Researcher: The target is a CxxH/CxxC protein from Legionella, or possibly one domain of it: MGLYDSLLVHCKCGNEIELQSEAGNCAMYLYNIEECPLEILIDLEKEEHYCDRCNKGFFIKVQHSAHLLWN

The starting binder is a nanobody, numbered sequentially along its chain: EVQLQASGGGLVQAGGSLRLSCAASGSDSSIASMAWYRQSPGKERELVAKSEYGYTYYADSVKGRFTISNDAAKNTVDLQMNSLKPEDTAVYYCNAGVLTYHTRVYIEERVWGQGTQVTVSS

Backbone model:
């Protein structure tokens, strides 16, 4: 079985960055942001990442919203 | 794209003052924070001062002596450094947290300026 899954992010310099996470099914899946399971996105929030071409550092933060639910 | 330009370094005697400036260009992005870091030879880069959403943070070693501020006339974020000590000698870097929004996430990119040397002689 695979060791991780990956989120692919595009740097402004044009490089495609692969961010690896063990928080998902670990089946060597490649995801874009829209398709990525939430648990992988939350796992990747924990640390700064960087582009291996231009060396820019960045964080990924999950956008949260709250809604009122009436009974 | 945000680009940062730091300036204002130099040689100063202990007890003196310097004002560093960090100019940001490429204004179509959201800037979440501005910060000053410094690095002495053989040491890790350390946070000196940060301004984020109206809150400020200072390292204990500079608190009361350094002040971070915006200069709207120059469109800069400045670091006023007073009562300088030889241990303040370092290369100073400015840094910005720049936000890019997507449907499910936002990306905070760390953008660094070139360093400016500050040397404090006794």

What does the site look like?

Modeller: It combines helical residues, including the target's Ile33, Glu34 and Leu41, with a strand from Lys56 to Val62 and loop residues such as Lys12 and Gln63. All structures and binding outcomes here come from prediction, not measurement. The starting nanobody cannot be placed on the target with confidence.

Researcher: What does I107V do in the binder's CDR3?

Modeller: Predicted affinity is essentially unchanged. Valine keeps isoleucine's branched shape with one carbon fewer, but neither version has a reliable pose, so there are no contacts to compare. The starting design remains the parent sequence.

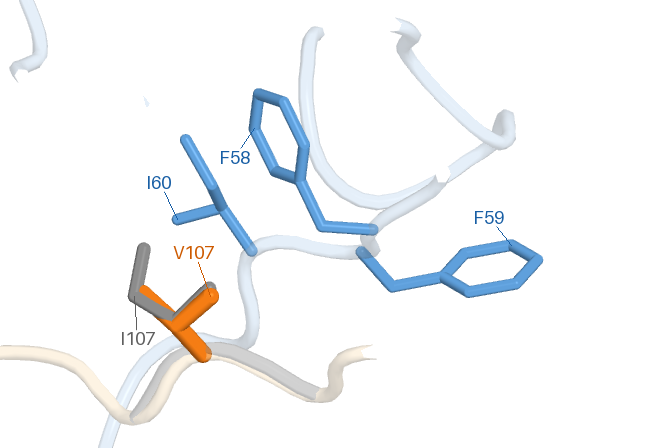
I107V, with the old side chain in gray, the new one in orange, and target residues Phe58, Phe59 and Ile60 in blue. Each close-up shows one of several predicted models, with close polar atoms joined by dashes; the discussion ignores those that don't recur across predictions.

Researcher: And R104K, in the same loop?

Modeller: It is computed to be unfavorable. Lysine keeps the positive charge but lacks arginine's broad, hydrogen-bonding guanidinium group. With the pose still uncertain, no particular contact can be blamed.

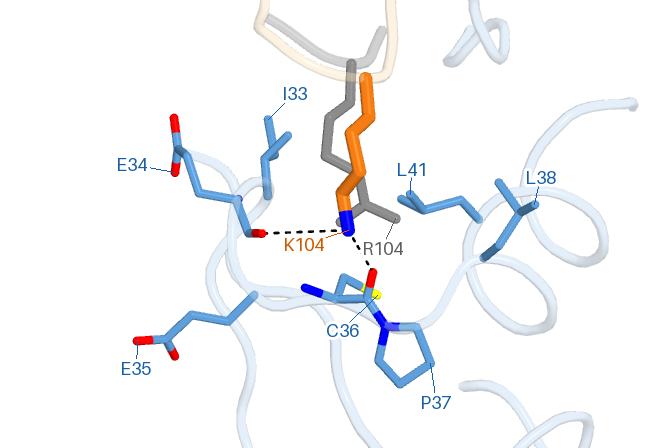
R104K with the target's Ile33 through Leu38, and Leu41.

Researcher: How does L99P, early in CDR3, fare?

Modeller: Predicted affinity increases greatly, and this mutant becomes the parent sequence. The nanobody now has a defined pose, although Pro99 itself makes no lasting contact with the target. Proline restricts the backbone, so I infer that it helps hold CDR3 in a shape that fits the site.

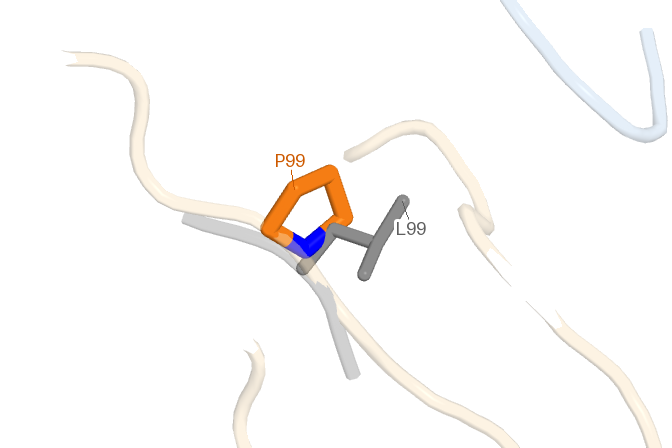
L99P, with no target residue close enough to be drawn.

Researcher: With Pro99 in place, what about V105Y in CDR3?

Modeller: It is predicted to impair binding severely. The binder's Val105 nestles against the target's Ile33, Leu41, Ile60, Lys61 and Val62, a largely hydrophobic patch between helix and strand. With tyrosine the pose becomes unreliable, probably because the ring is too large for that space.

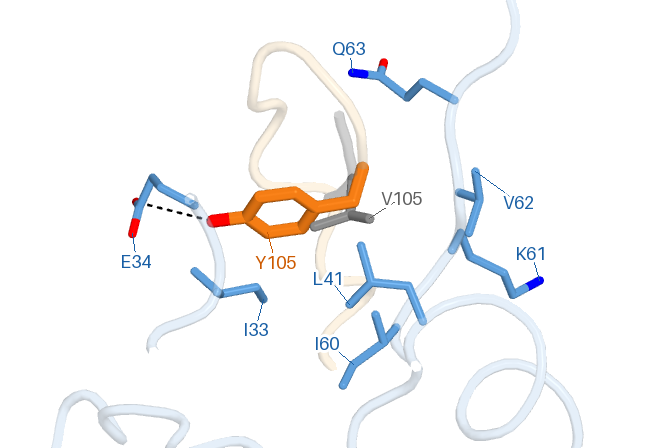
V105Y with target residues including Ile33, Leu41, Ile60 and Val62.

Researcher: What happens with R110H, further along CDR3?

Modeller: Predicted affinity stays about level, and the parent sequence stands. Histidine keeps the main-chain hydrogen bond to the target's Gly57 and the packing against Phe59, while losing the packing against Gly57. A bond between backbones needs no particular side chain, which may explain the tolerance.

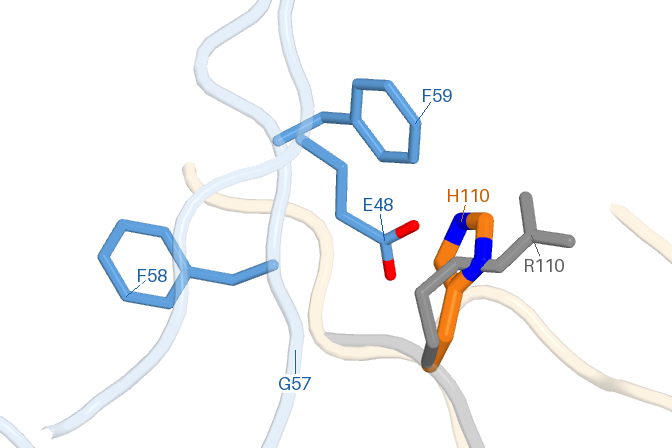
R110H with the target's Glu48, Gly57, Phe58 and Phe59.

Researcher: What about M34R, in CDR1?

Modeller: It is computed to be roughly neutral and is not kept. Swapping a hydrophobic side chain for a charged one is a substantial change, but neither residue holds a contact with the target.

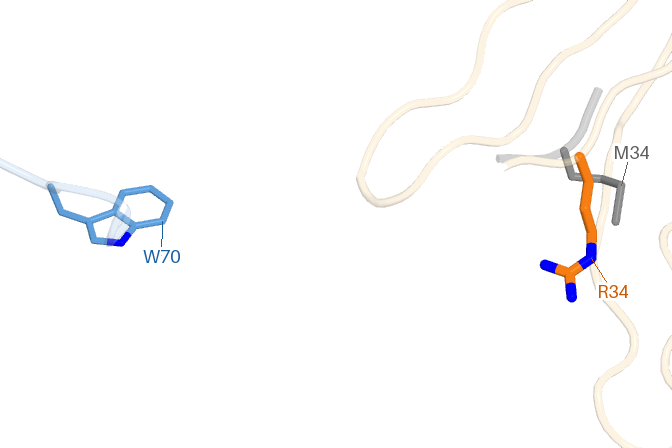
M34R with the target's Trp70.

Researcher: What does V105T do?

Modeller: Predicted affinity decreases. Threonine still touches the target's Leu41 and Val62 and makes a backbone hydrogen bond to Gln63, but loses valine's packing against Ile33, Ile60 and Lys61. Elsewhere, the binder's Thr103 gains a backbone hydrogen bond to the target's Glu34, while Ile107 loses touch with Ile33. Threonine is nearly valine's shape, so its hydroxyl is the likely misfit in these oily surroundings.

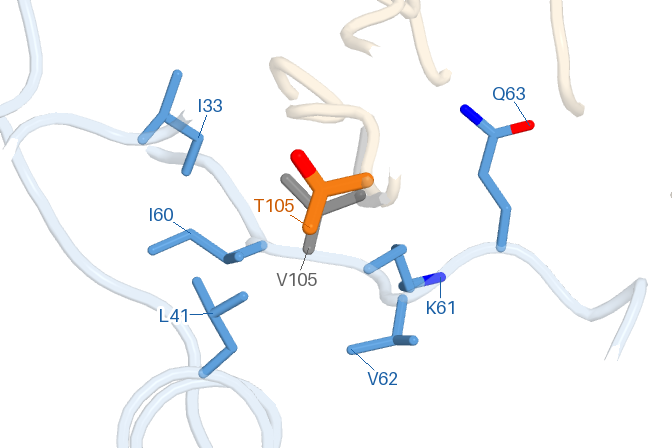
V105T with target residues including Ile33, Leu41, Val62 and Gln63.

Researcher: And I107R?

Modeller: That substitution is computed to be strongly unfavorable. In the parent sequence, Ile107 rests against the target's Ile33, Phe58 and Ile60, whereas the arginine mutant has no dependable pose. Placing a long, charged side chain against that nonpolar surface is probably costly.

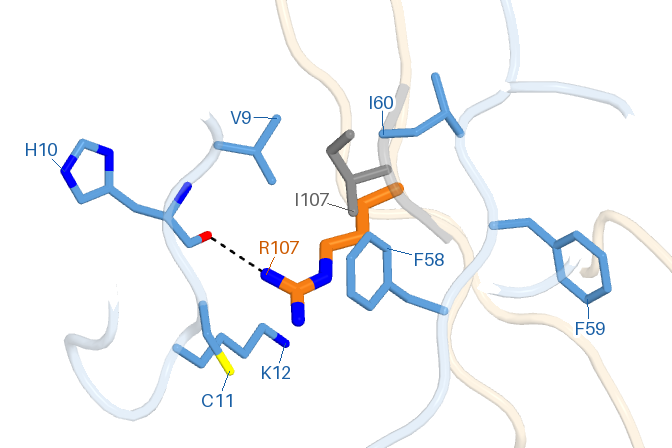
I107R with the target's Val9 through Lys12 and Phe58 through Ile60.

Researcher: Does A32D in CDR1 make a difference?

Modeller: Predicted affinity hardly moves, so alanine stays. Neither residue engages the target consistently, leaving the new negative charge without an evident partner.

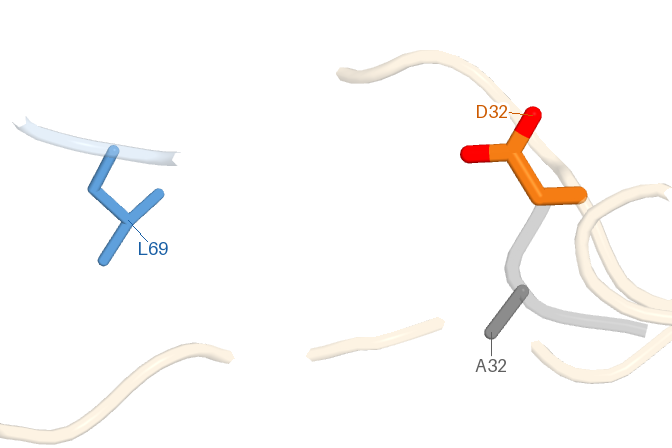
A32D with the target's Leu69.

Researcher: How does I107L compare with the parent sequence?

Modeller: Its predicted affinity is lower. Leucine keeps the contact with the target's Ile60 but gives up Ile33 and Phe58, and the binder's neighboring Glu108 loses its salt bridge to Lys61. Leucine is isoleucine's isomer, branching one carbon further out, so shape seems to matter here as well as hydrophobicity.

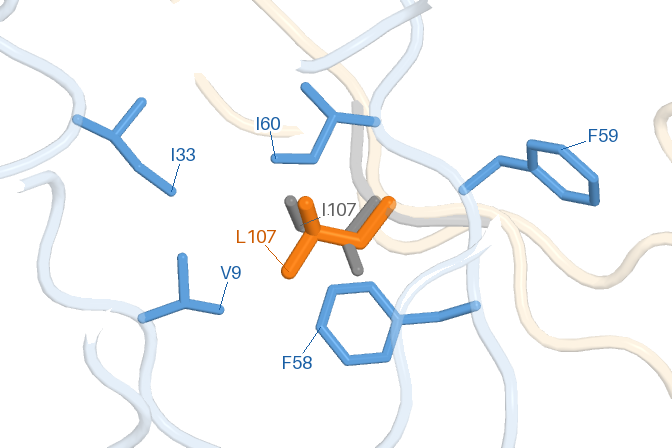
I107L with target residues including Ile33, Phe58 and Ile60.

Researcher: What about S30N, in CDR1?

Modeller: There is no appreciable change in predicted binding, and serine stays. One small polar residue replaces another, and neither has a persistent contact with the target.

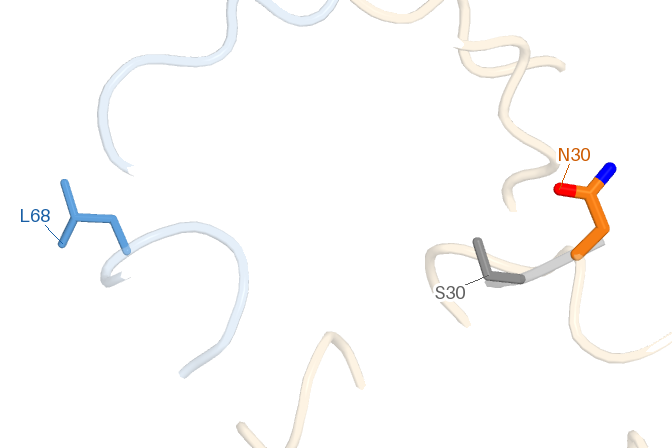
S30N with the target's Leu68.

Researcher: What does R110Q give?

Modeller: It is predicted to improve binding, and Gln110 joins Pro99 in the parent sequence. Like arginine, glutamine makes the main-chain hydrogen bond to the target's Gly57 and lies against Gly57 and Phe59, so the contacts do not explain the gain. Removing the positive charge is not a sufficient explanation either, since the mostly uncharged histidine brings no benefit.

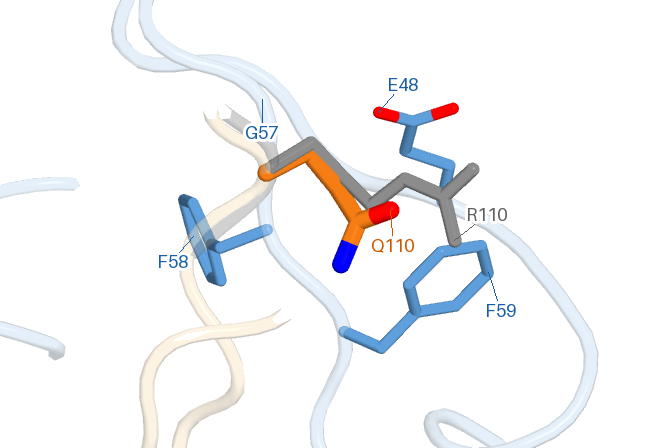
R110Q with the target's Glu48, Gly57, Phe58 and Phe59.

Researcher: How about A32S+H102Y, in CDR1 and CDR3 respectively?

Modeller: Predicted affinity is higher, and both substitutions are carried forward. Ala32 only grazes the target's Trp70, and serine has no regular contact. Tyr102 keeps histidine's packing against Ile33 and its backbone hydrogen bond to Gln63, and adds packing against Glu34. The binder's Thr103 also gains a backbone hydrogen bond to Glu34, while Ile107 loses Ile33. The new contacts make tyrosine a plausible contributor, but the substitutions arrive together, so neither can take the credit alone.

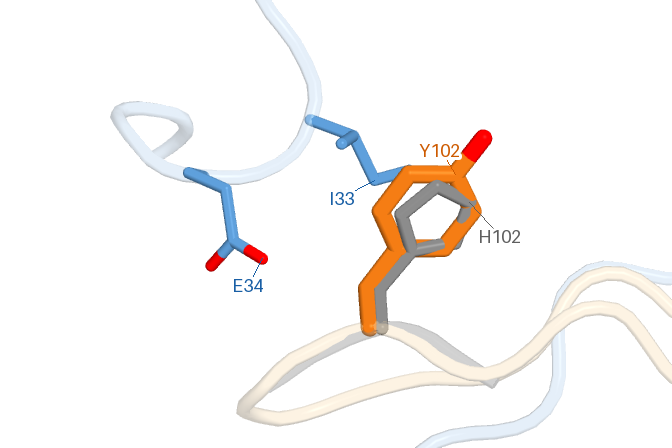
H102Y with the target's Ile33 and Glu34.

Researcher: On that background, what does E108Y do in CDR3?

Modeller: Predicted affinity decreases sharply. The binder's Glu108 lies against the target's Lys61 and forms a salt bridge with it. Tyrosine keeps the main-chain hydrogen bond to Phe59 and packs against that residue instead, but cannot supply the charge.

Lys61 also loses its salt bridge with Glu52 in the binder's CDR2, and the binder's Gln110 stops packing against Gly57. A potentially repulsive approach between the binder's Lys50 and Lys61 disappears too, apparently without compensating. I infer that acidic partners for Lys61 are worth more than aromatic packing here.

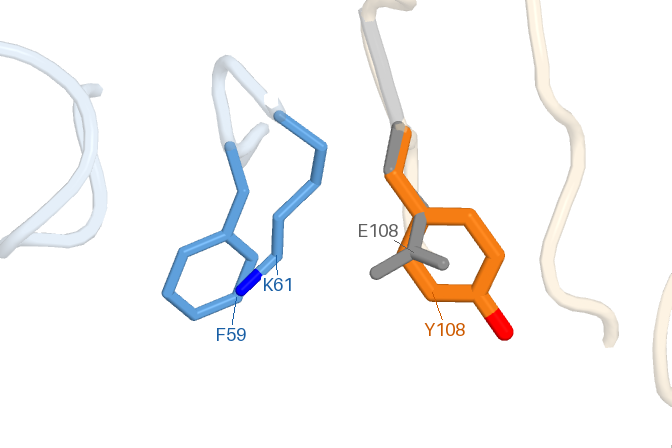
E108Y with the target's Phe59 and Lys61.

Researcher: And Y102T?

Modeller: The computed effect is very unfavorable. Threonine retains the backbone hydrogen bond to the target's Gln63 but loses the packing against Ile33 and Glu34. The binder's Thr103 also loses its backbone hydrogen bond to Glu34, although Arg104 picks up some packing there. Threonine is probably too short to cover the helix as the ring does.

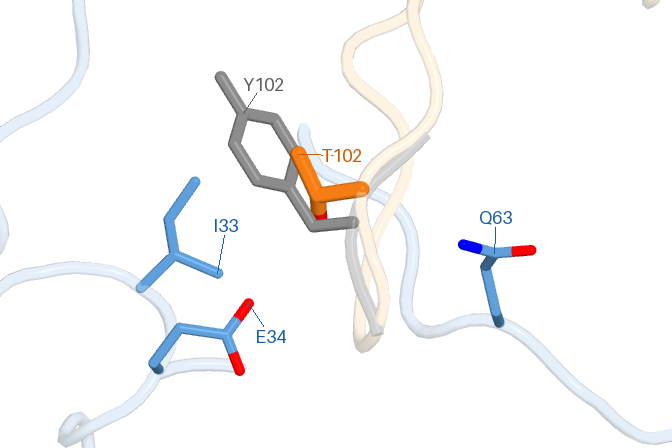
Y102T with the target's Ile33, Glu34 and Gln63.

Researcher: What about the next residue along, with T103Y?

Modeller: This mutant is predicted to impair binding. Thr103 hydrogen-bonds to the target's Glu34 through both backbone and side chain, whereas tyrosine makes no sustained contact. The binder's Arg104 also loses its bonds to the backbone of Ile33 and Glu34, and Val105 loses Lys61. Both residues carry a hydroxyl, but tyrosine holds it much further out, and its bulk may unsettle this part of the loop.

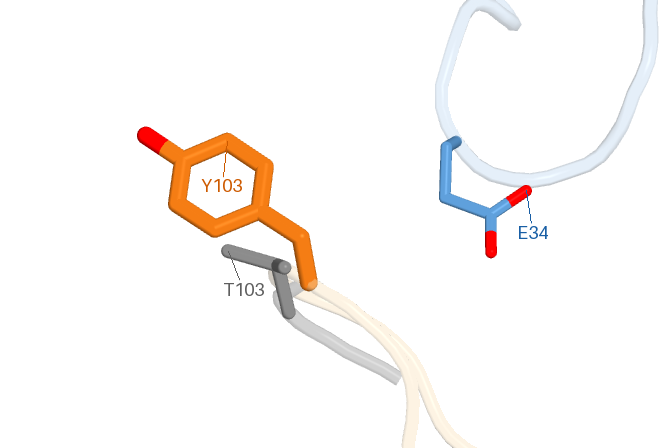
T103Y with the target's Glu34.

Researcher: How does Y102L fare?

Modeller: Predicted affinity is lower, though the drop is smaller than with threonine. The backbone hydrogen bond to the target's Gln63 survives, but the packing against Ile33 and Glu34 goes, as does the backbone bond from the binder's Thr103 to Glu34. Histidine and tyrosine both reach Ile33 while leucine and threonine do not, which suggests that a flat ring suits this surface.

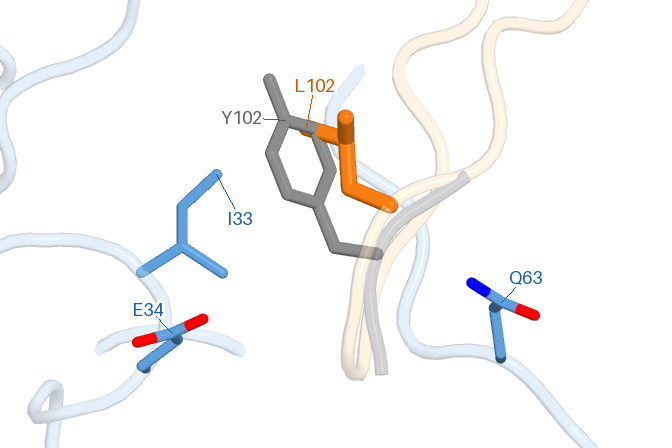
Y102L with the target's Ile33, Glu34 and Gln63.

Researcher: What happens with I107W?

Modeller: It is computed to be unfavorable. Tryptophan keeps the target's Phe58 and Ile60 and extends to Val9, His10 and Cys11, while the binder's Gln110 gains contact with Glu48. However, Tyr102 comes away from Ile33 and Glu34, and Thr103 loses its backbone bond to Glu34. The large ring seems to gain local contact at the cost of the loop's fit against the helix.

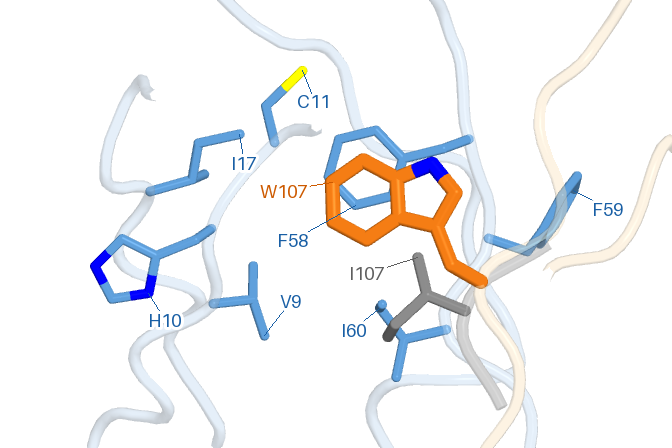
I107W with target residues including Val9, His10, Cys11, Phe58 and Ile60.

Researcher: And R104V?

Modeller: Predicted affinity decreases. Arg104 hydrogen-bonds to the target's backbone at Ile33, Glu34 and Cys36, which valine's side chain cannot do. The main-chain bond with Gln63 and the packing against Ala66 remain. The binder's Thr103 trades its backbone bond to Glu34 for one to Gln63, Val105 loses Val62, and Ile107 loses Ile60. Lysine is also unfavorable here, albeit in the uncertain starting complex, so the guanidinium group probably offers more than charge alone.

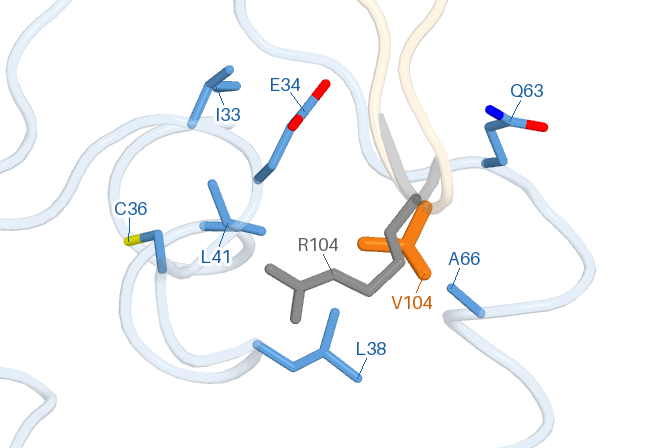
R104V with target residues including Ile33, Glu34, Cys36, Gln63 and Ala66.

Researcher: Which design comes out best overall?

Modeller: The one carrying A32S+L99P+H102Y+R110Q, with a confidently modelled interface and far higher predicted affinity than the start: EVQLQASGGGLVQAGGSLRLSCAASGSDSSISSMAWYRQSPGKERELVAKSEYGYTYYADSVKGRFTISNDAAKNTVDLQMNSLKPEDTAVYYCNAGVPTYYTRVYIEEQVWGQGTQVTVSS

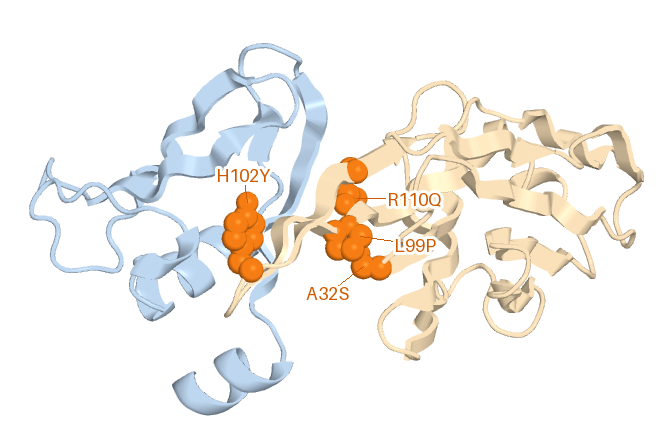
The whole final complex, with the target in pale blue, the binder in pale orange, and side chains that differ from the start as orange spheres.

Researcher: So what does this target want from a binder?

Modeller: The predictions favor a CDR3 that runs alongside the target's strand. Binder residues 104, 106, 108 and 110 pair backbone to backbone with Gln63, Lys61, Phe59 and Gly57 respectively. Proline at 99 may support that shape, and glutamine is preferred at 110 for reasons the contacts leave open.

The hydrophobic surface around the target's Ile33, Leu41, Phe58 and Ile60 favors compact, branched side chains, namely the binder's Val105 and Ile107. Against the helix, the predictions favor an aromatic ring at 102, a small hydrogen-bonding residue at 103 and arginine at 104. The target's lysines are met by acids, with the binder's Glu52 and Glu108 pairing with Lys61, and Glu109 with Lys12 and Lys56, although only Glu108 is tested by substitution.

The changes to avoid are bulk or polarity at 105, and charge, bulk or leucine's altered branching at 107. The same goes for losing the ring at 102, enlarging 103, or replacing Arg104 or Glu108. Single substitutions at CDR1 positions 30, 32 and 34 make little difference to predicted binding.